Researcher: A tryptophan on a loop stands out in this site, beside a pocket lined with aromatic side chains. The target is an SgcJ/EcaC family oxidoreductase from an unclassified Streptomyces, and the binder is a 93-residue miniprotein.

Target sequence: MDIDNEERNAAVKAIAEVVATVERTQRAKDAEGFLALFHPDAIWTTAHGKVLIGFEEIAAFTRTVLPNASWDGRVTYEVAHTAFLRPDVAAVKVRQVYAPAEGAGSEGAPLYVMTRQGDGRWLLTACQNTEVRGG

Starting binder: SRWVYLSADADRPVRVRFDGHDFVFERTPSRRLTVYRVEDDGELVRIGSRPVDVRDLAVRLLTSDEPPYLFELRDAAGRTLPFVAAPPEYFLV

In silico complex, binder last:
């Protein structure tokens, strides 16, 4: 049942590429490219506490908000840690930094549960964002 | 909601009340529109910014009791487009 080293290295790389695609599509405000990363049964709770259950809710929200979003800063997403719960299920801790063009930014510490599909793609299956606060 | 003209002059931000909320719109002379929400304590929280390439611009709030705020922009040619403003945590996964 354990993932071997070659399979693990390939999965870590594929997961990092999905997270890089999250970054690229969020920066580009690309709703369809972003939505393609989600499992049909995915769930997502934003750092503000908005709860989105299933692909239909995630898609409706994303299509309304992302293409017309008015942020002017730069968001970065970096994988901080990947833990394989099963060979095809990973818990992925991400460091998310938003740096606006002017003024103070923000930091998030989202957790993704990602699952490998029958065709080998890794999809976002649960996303829980959390704002990092001082102190 | 009424249309409000937004000056291209960077030294004249426009404070506007829409639907019980105060906003400040700030334009640079050449290139950007920034919107802030005014909090109860008077603090300005930046909730959006976008490039603009026209001198004459107006804004109105379409509807929202809560973020995201759906603004509409209009230029001198009568072209309109939505402008969705919310703190980044509404958009970031």
């Amino acid at each position: 049942m354990d993932i071997d080293n070659e399979e693990r290295n390939a999965a870590v790389k594929a997961i990092a590429e999905v997270v890089a695609t999250v970054e690229r599509t969020q920066r580009a405000k690309d709703a369809e490219g972003f939505l393609a990363l989600f499992h049909p049964d995915a769930i997502w709770t934003t750092a503000h506490g908005k709860v989105l259950i299933g692909f239909e809710e995630i898609a409706a929200f994303t299509r309304t908000v992302l293409p017309n979003a008015s942020w002017d800063g730069r968001v970065t997403y970096e994988v901080a840690h990947t833990a394989f719960l099963r060979p095809d299920v990973a818990a992925v801790k991400v460091r998310q930094v938003y740096a606006p063009a002017e003024g103070a930014g923000s930091e998030g510490a989202p957790l993704y549960v990602m699952t490998r599909q029958g065709d080998g793609r890794w999809l976002l299956t649960a996303c829980q964002n959390t704002e990092v606060r001082g102190g | 909601s009424r249309w409000v003209y937004l000056s291209a002059d960077a030294d004249r931000p426009v404070r506007v009340r829409f639907d019980g909320h105060d906003f400040v719109f700030e334009r640079t002379p050449s290139r950007r529109l920034t919107v802030y929400r005014v909090e109860d304590d008077g603090e300005l929280v930046r909730i959006g910014s976008r490039p603009v390439d026209v001198r004459d611009l107006a804004v109105r709030l379409l509807t929202s009791d809560e973020p995201p705020y759906l603004f509409e922009l209009r230029d001198a040619a009568g072209r309109t487009l939505p402008f969705v403003a919310a703190p980044p945590e509404y958009f970031l996964v």

Modeller: The structures and binding effects here are all computed, not measured. A binder strand pairs with the target's loop around Ser70, and the binder's tail runs past target Trp71 into the pocket. Every swap is in the binder, and each mutant is compared with the template, the best design so far.

Researcher: What does S49N+V84A do to binding?

Modeller: It leaves predicted binding about unchanged. Asn49 loses serine's packing on target Asp72, but both positions keep their backbone hydrogen bonds to target Ser70, which probably matter more. The starting design stays the template.

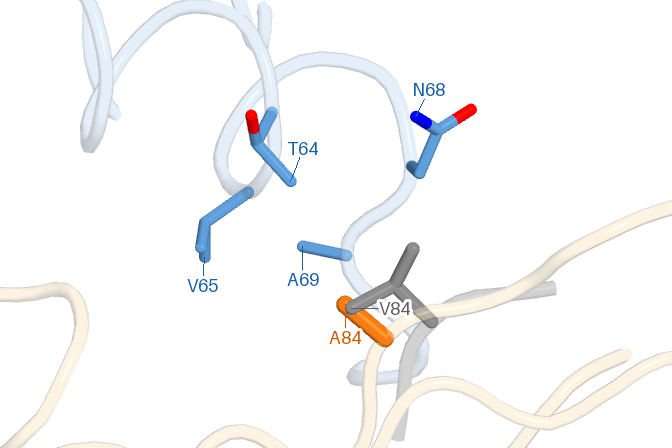
V84A near target Val65 and Asn68, with the old side chain gray, the new one orange and target residues blue. Here and below, any dashes link polar atoms that lie close in one sampled model; the description keeps to bonds found in a majority of the models.

Researcher: Is E89F+V93P predicted to improve on the template?

Modeller: No, it is roughly equal, so it is not kept. Phe89 trades target His48 for a patch including Ala47, Gln96 and Glu131. Pro93 retains valine's packing on target Phe34, Trp44 and Tyr77 but loses Tyr112 and Cys127. Gains and losses may cancel.

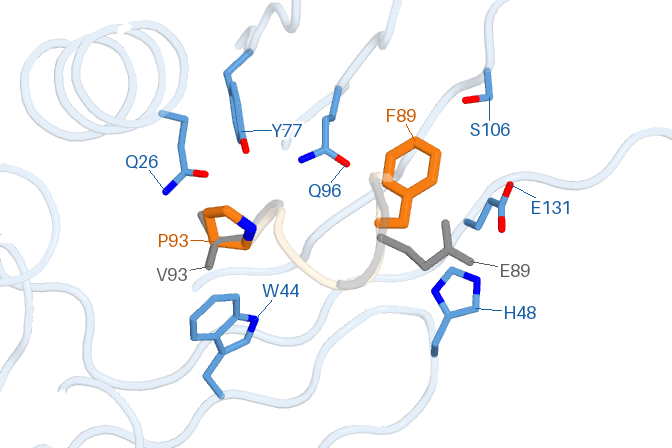
V93P and E89F with target Trp44, Tyr77, Gln96 and Glu131.

Researcher: If the binder carried S49F+A85E+L92K, would it bind more strongly?

Modeller: No, it is predicted to weaken, and no reliable pose emerges. Leu92 packs on target Trp71, Val75 and Gln96, a largely nonpolar spot that may not suit lysine, though either strand swap could contribute.

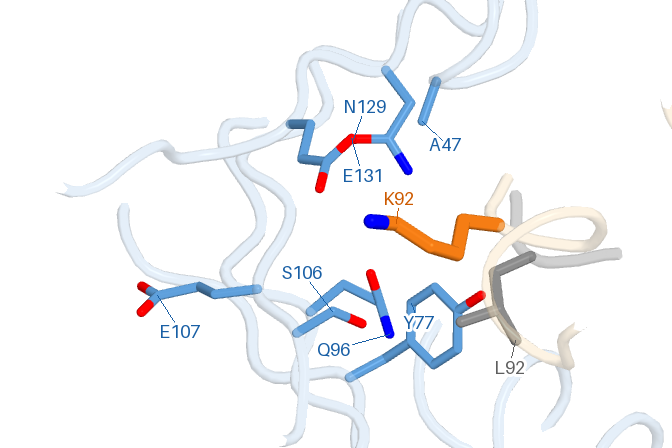
L92K with target Tyr77, Gln96 and Glu131.

Researcher: Your verdict on R46Q+S49T+F91L: tighter, looser or the same?

Modeller: The same, as modelled, and the template stands. Gln46 gives up the salt bridge to target Asp72, Thr49 keeps the backbone pairing, and Leu91 covers target Val65, Ala69 and Trp71 as phenylalanine does. Binder Glu89 gains a hydrogen bond to target Ser106, perhaps offsetting the lost bridge.

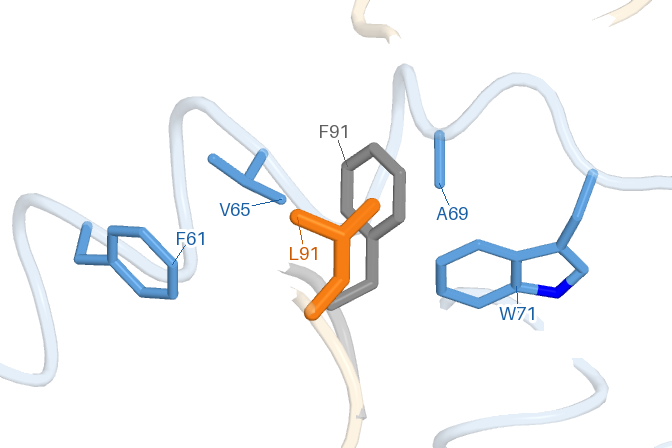
F91L with target Val65, Ala69 and Trp71.

Researcher: Which binds more tightly, V84N+A85V+L92Y or the template?

Modeller: The template is predicted to, and the mutant's placement is uncertain. Asparagine puts a polar group where Val84 meets target Val65, and tyrosine may crowd Leu92's space. The swaps cannot be separated.

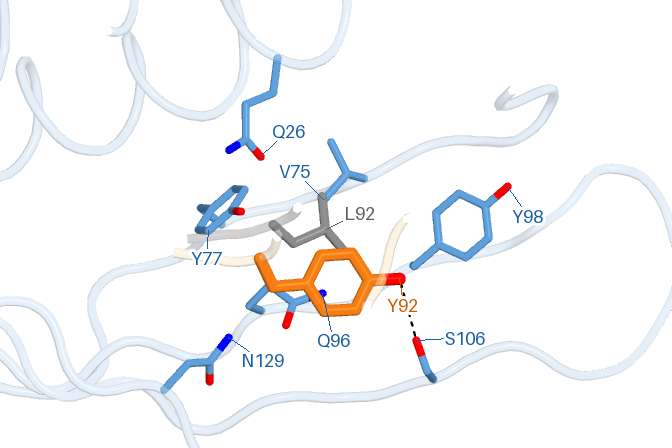
L92Y with target Val75, Tyr77 and Gln96.

Researcher: Is R46N+S49D+Y90L likely to gain or lose affinity?

Modeller: Likely to lose it, with no dependable pose. Leucine cannot make Tyr90's hydrogen bond to target His48. The strand also loses a positive charge and gains a negative one near target Asp72, which could repel it.

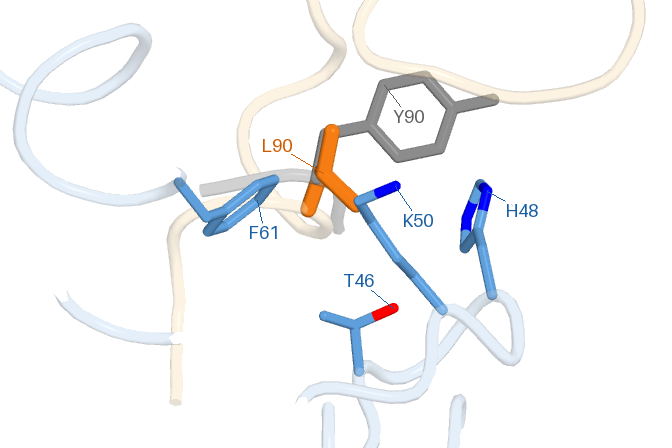
Y90L with target Thr46, His48 and Lys50.

Researcher: How does V84L+L92R affect binding?

Modeller: It impairs predicted binding and leaves the pose unresolved. Leu84 adds bulk against target Val65 and Asn68, while Arg92 brings a long, charged side chain to leucine's greasy spot. Either could be responsible.

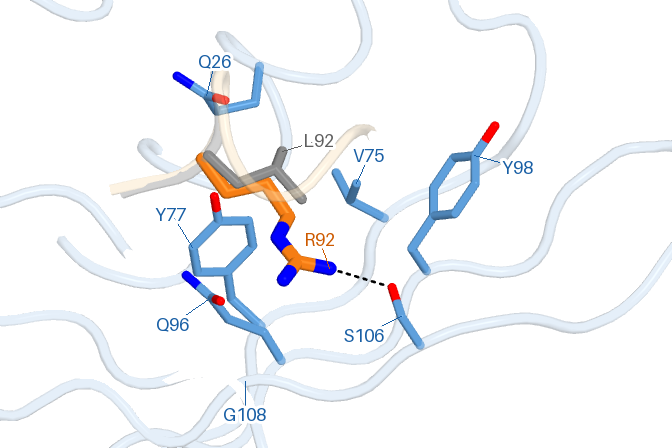
L92R with target Val75, Gln96 and Tyr98.

Researcher: Does E89F+L92R+V93I come out ahead?

Modeller: No, it is a predicted step backward, without a trustworthy pose. Phe89 is tolerated in an earlier mutant, so suspicion falls on Arg92 or on the larger Ile93 in the pocket by target Tyr112.

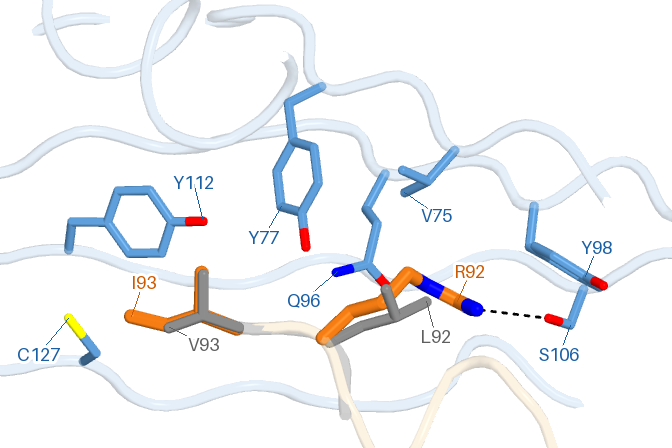
V93I and L92R with target Tyr77, Gln96 and Tyr112.

Researcher: Would R50D+V93R strengthen binding?

Modeller: No, the prediction is much weaker binding and no settled pose. Binder Arg50 has no steady target contact, whereas Val93 sits among target Phe34, Trp44 and Tyr112. Burying a charge there is the likelier problem.

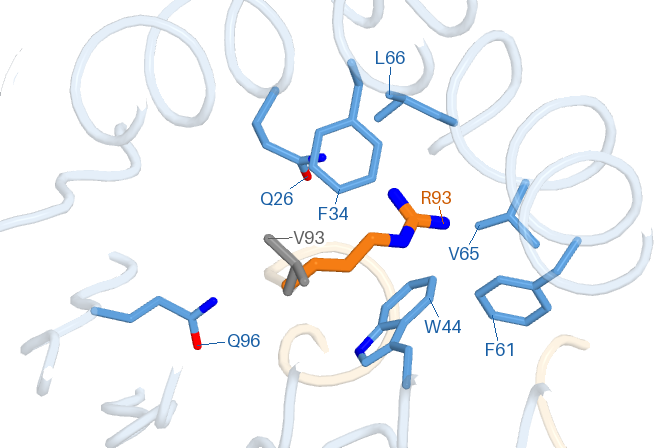
V93R with target Gln26, Phe34 and Trp44.

Researcher: What is the call on F91L+L92Q?

Modeller: Looser, by prediction, with the pose in doubt. Leu91 keeps its contacts in an earlier mutant, which points to Gln92, a polar replacement for the leucine against target Trp71 and Val75.

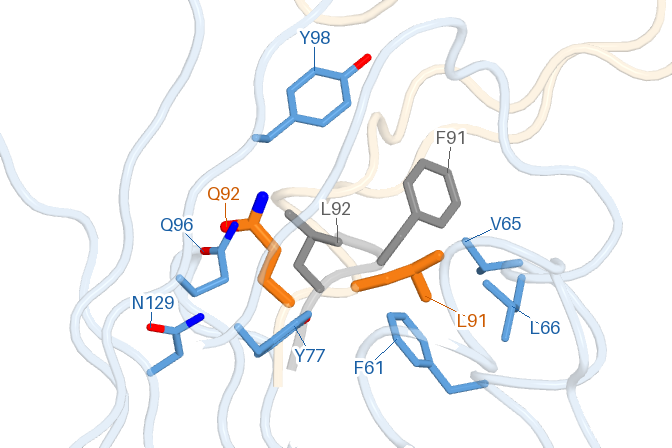
L92Q and F91L with target Val65, Tyr77 and Gln96.

Researcher: Between L92G+V93P and the template, which binds more tightly?

Modeller: The mutant is predicted to, and it becomes the template. Gly92 sheds leucine's packing and makes a backbone hydrogen bond to target Gln26. Pro93 packs on target Val22, Phe34, Trp44, Tyr112 and Cys127. Binder Phe91 also reaches target Leu66, and binder Glu66 forms a salt bridge with target Lys50. Since Pro93 brings no gain alongside Phe89, glycine's flexibility may be what lets it seat differently, though neither swap is isolated.

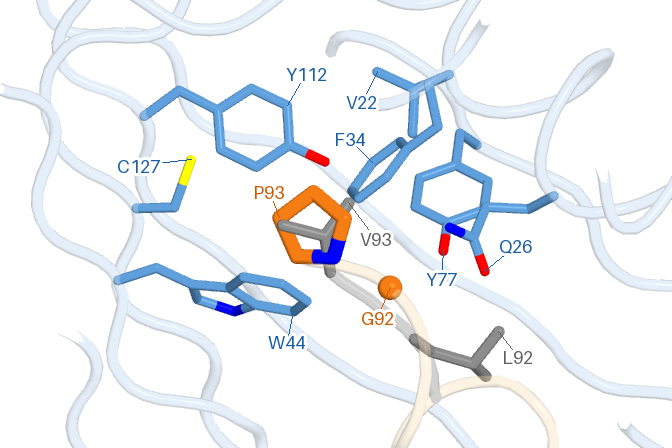
V93P and L92G with target Val22, Gln26, Trp44 and Tyr112.

Researcher: Should Y90F+F91N+P93V gain or lose affinity?

Modeller: It is expected to lose a great deal, and no clear pose remains. Asn91 puts a small amide where phenylalanine covers target Val65, Leu66 and Trp71. Losing Tyr90's hydroxyl or Pro93's ring may add to the cost.

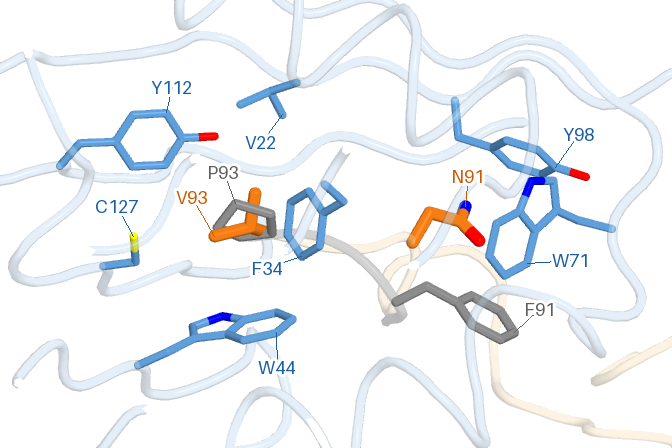
P93V and F91N with target Trp44, Trp71 and Tyr112.

Researcher: What happens to binding with E43R+E89D+F91Q?

Modeller: Predicted binding is badly impaired. Gln91 abandons the hydrophobic patch around target Val65 and Trp71 to hydrogen-bond with target His48. Asp89 also turns to His48, leaving target Ser106, and the bridge to target Lys50 disappears. Position 43 makes no steady contact either way. The new polar bonds apparently cannot replace the lost packing.

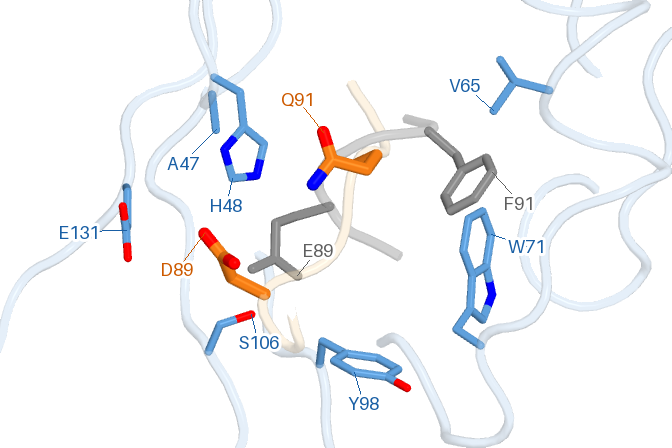
F91Q and E89D with target His48, Val65 and Trp71.

Researcher: Is S64P+F83M+A86G an improvement?

Modeller: Yes, a predicted improvement, and it is the new template. Met83 rests on target Ser70 as phenylalanine does, position 86 still only grazes target Trp71, and position 64 makes no steady contact. Binder Arg46 gains packing on target Glu102, and binder Tyr90 on target Ala47. The contacts explain little, though proline and glycine may favor the bound loop shapes.

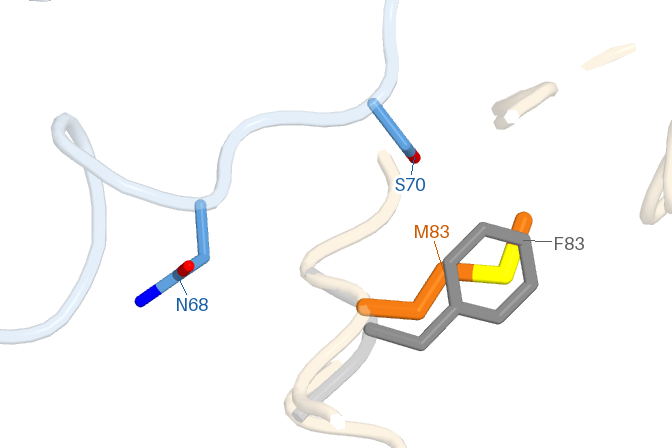
F83M with target Asn68 and Ser70.

Researcher: With E89A+G92R+P93I, would binding get stronger?

Modeller: No, it is predicted to weaken sharply. Arg92 hydrogen-bonds to target Gln96 and Ser106, and Ile93 fills the pocket, but Ala89 loses its bond to Ser106. Binder Pro67, Pro87 and Pro88 lose packing on target His48, Tyr98 and Trp71, respectively. A bulkier tip may displace the rest of the binder.

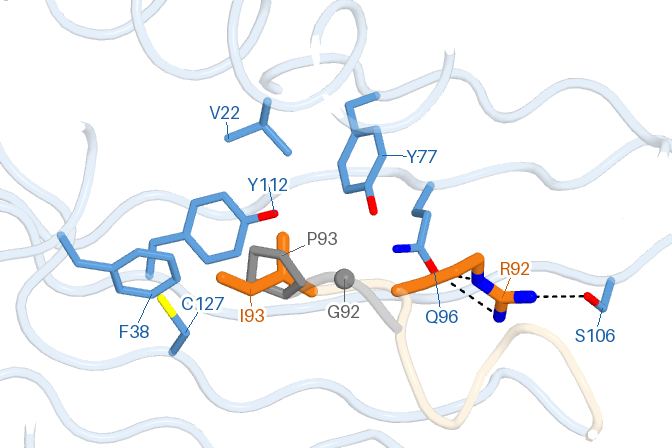
P93I and G92R with target Gln96, Ser106 and Tyr112.

Researcher: And your verdict on E66R+M83I?

Modeller: Much looser, as computed. Ile83 still packs on target Ser70, but Arg66 loses glutamate's salt bridge with target Lys50, and binder Pro68 comes off target Val65. Charge reversal is the likelier cause, although isoleucine may contribute.

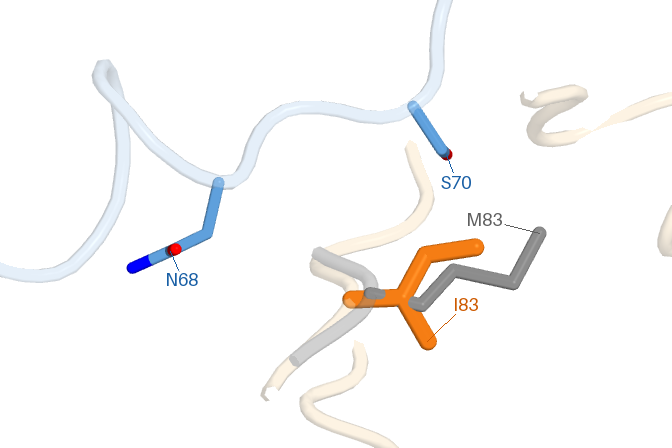
M83I with target Asn68 and Ser70.

Researcher: How does A85S+P88R compare with the template?

Modeller: The template is predicted to bind far more tightly, and the mutant has no convincing pose. Ala85 only brushes target Ser70, while Pro88 packs on target Trp71, Val75 and Tyr98. Replacing that compact ring with a flexible, charged chain probably costs most.

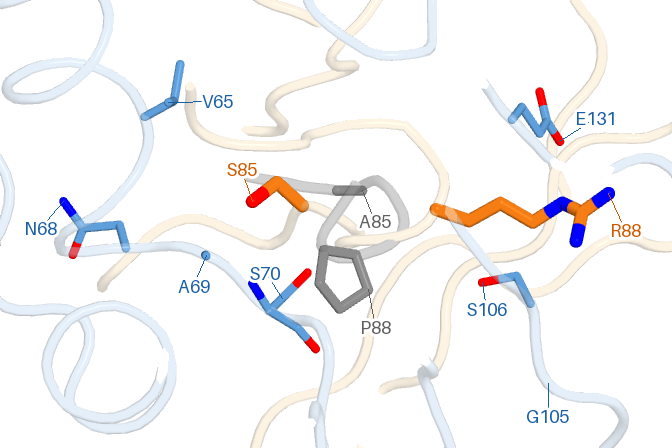
P88R and A85S laid onto the template's pose, with target Ser70, Ser106 and Glu131.

Researcher: Which design is best overall?

Modeller: The one carrying S64P+F83M+A86G+L92G+V93P. It is predicted to bind far better than the start, with a confidently modelled interface.

Final binder: SRWVYLSADADRPVRVRFDGHDFVFERTPSRRLTVYRVEDDGELVRIGSRPVDVRDLAVRLLTPDEPPYLFELRDAAGRTLPMVAGPPEYFGP

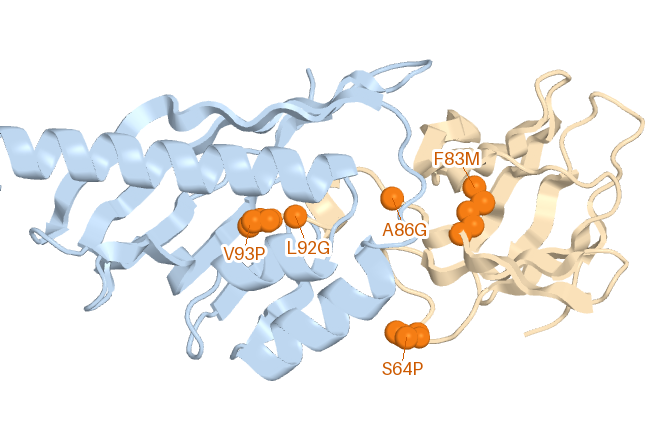
The final complex, with the target pale blue, the binder pale orange and side chains that differ from the start as orange spheres.

Researcher: What does this target want from a binder?

Modeller: The predictions favor backbone pairing from binder positions 49 and 84 to the target's loop at Ser70, with modest side chains there. They favor a compact nonpolar residue at 93 in the pocket of target Phe34, Trp44 and Tyr112, best as proline preceded by glycine. Position 91 suits phenylalanine or leucine against target Val65 and Trp71, and 88 suits proline against target Tyr98. Around the edge, they favor an acid at 66 facing target Lys50 and tyrosine at 90 beside target His48.

Most evidence comes from combined swaps, but the predictions argue against amides at 91, long polar or charged side chains at 92, arginine at 88 or 93, and a positive charge at 66.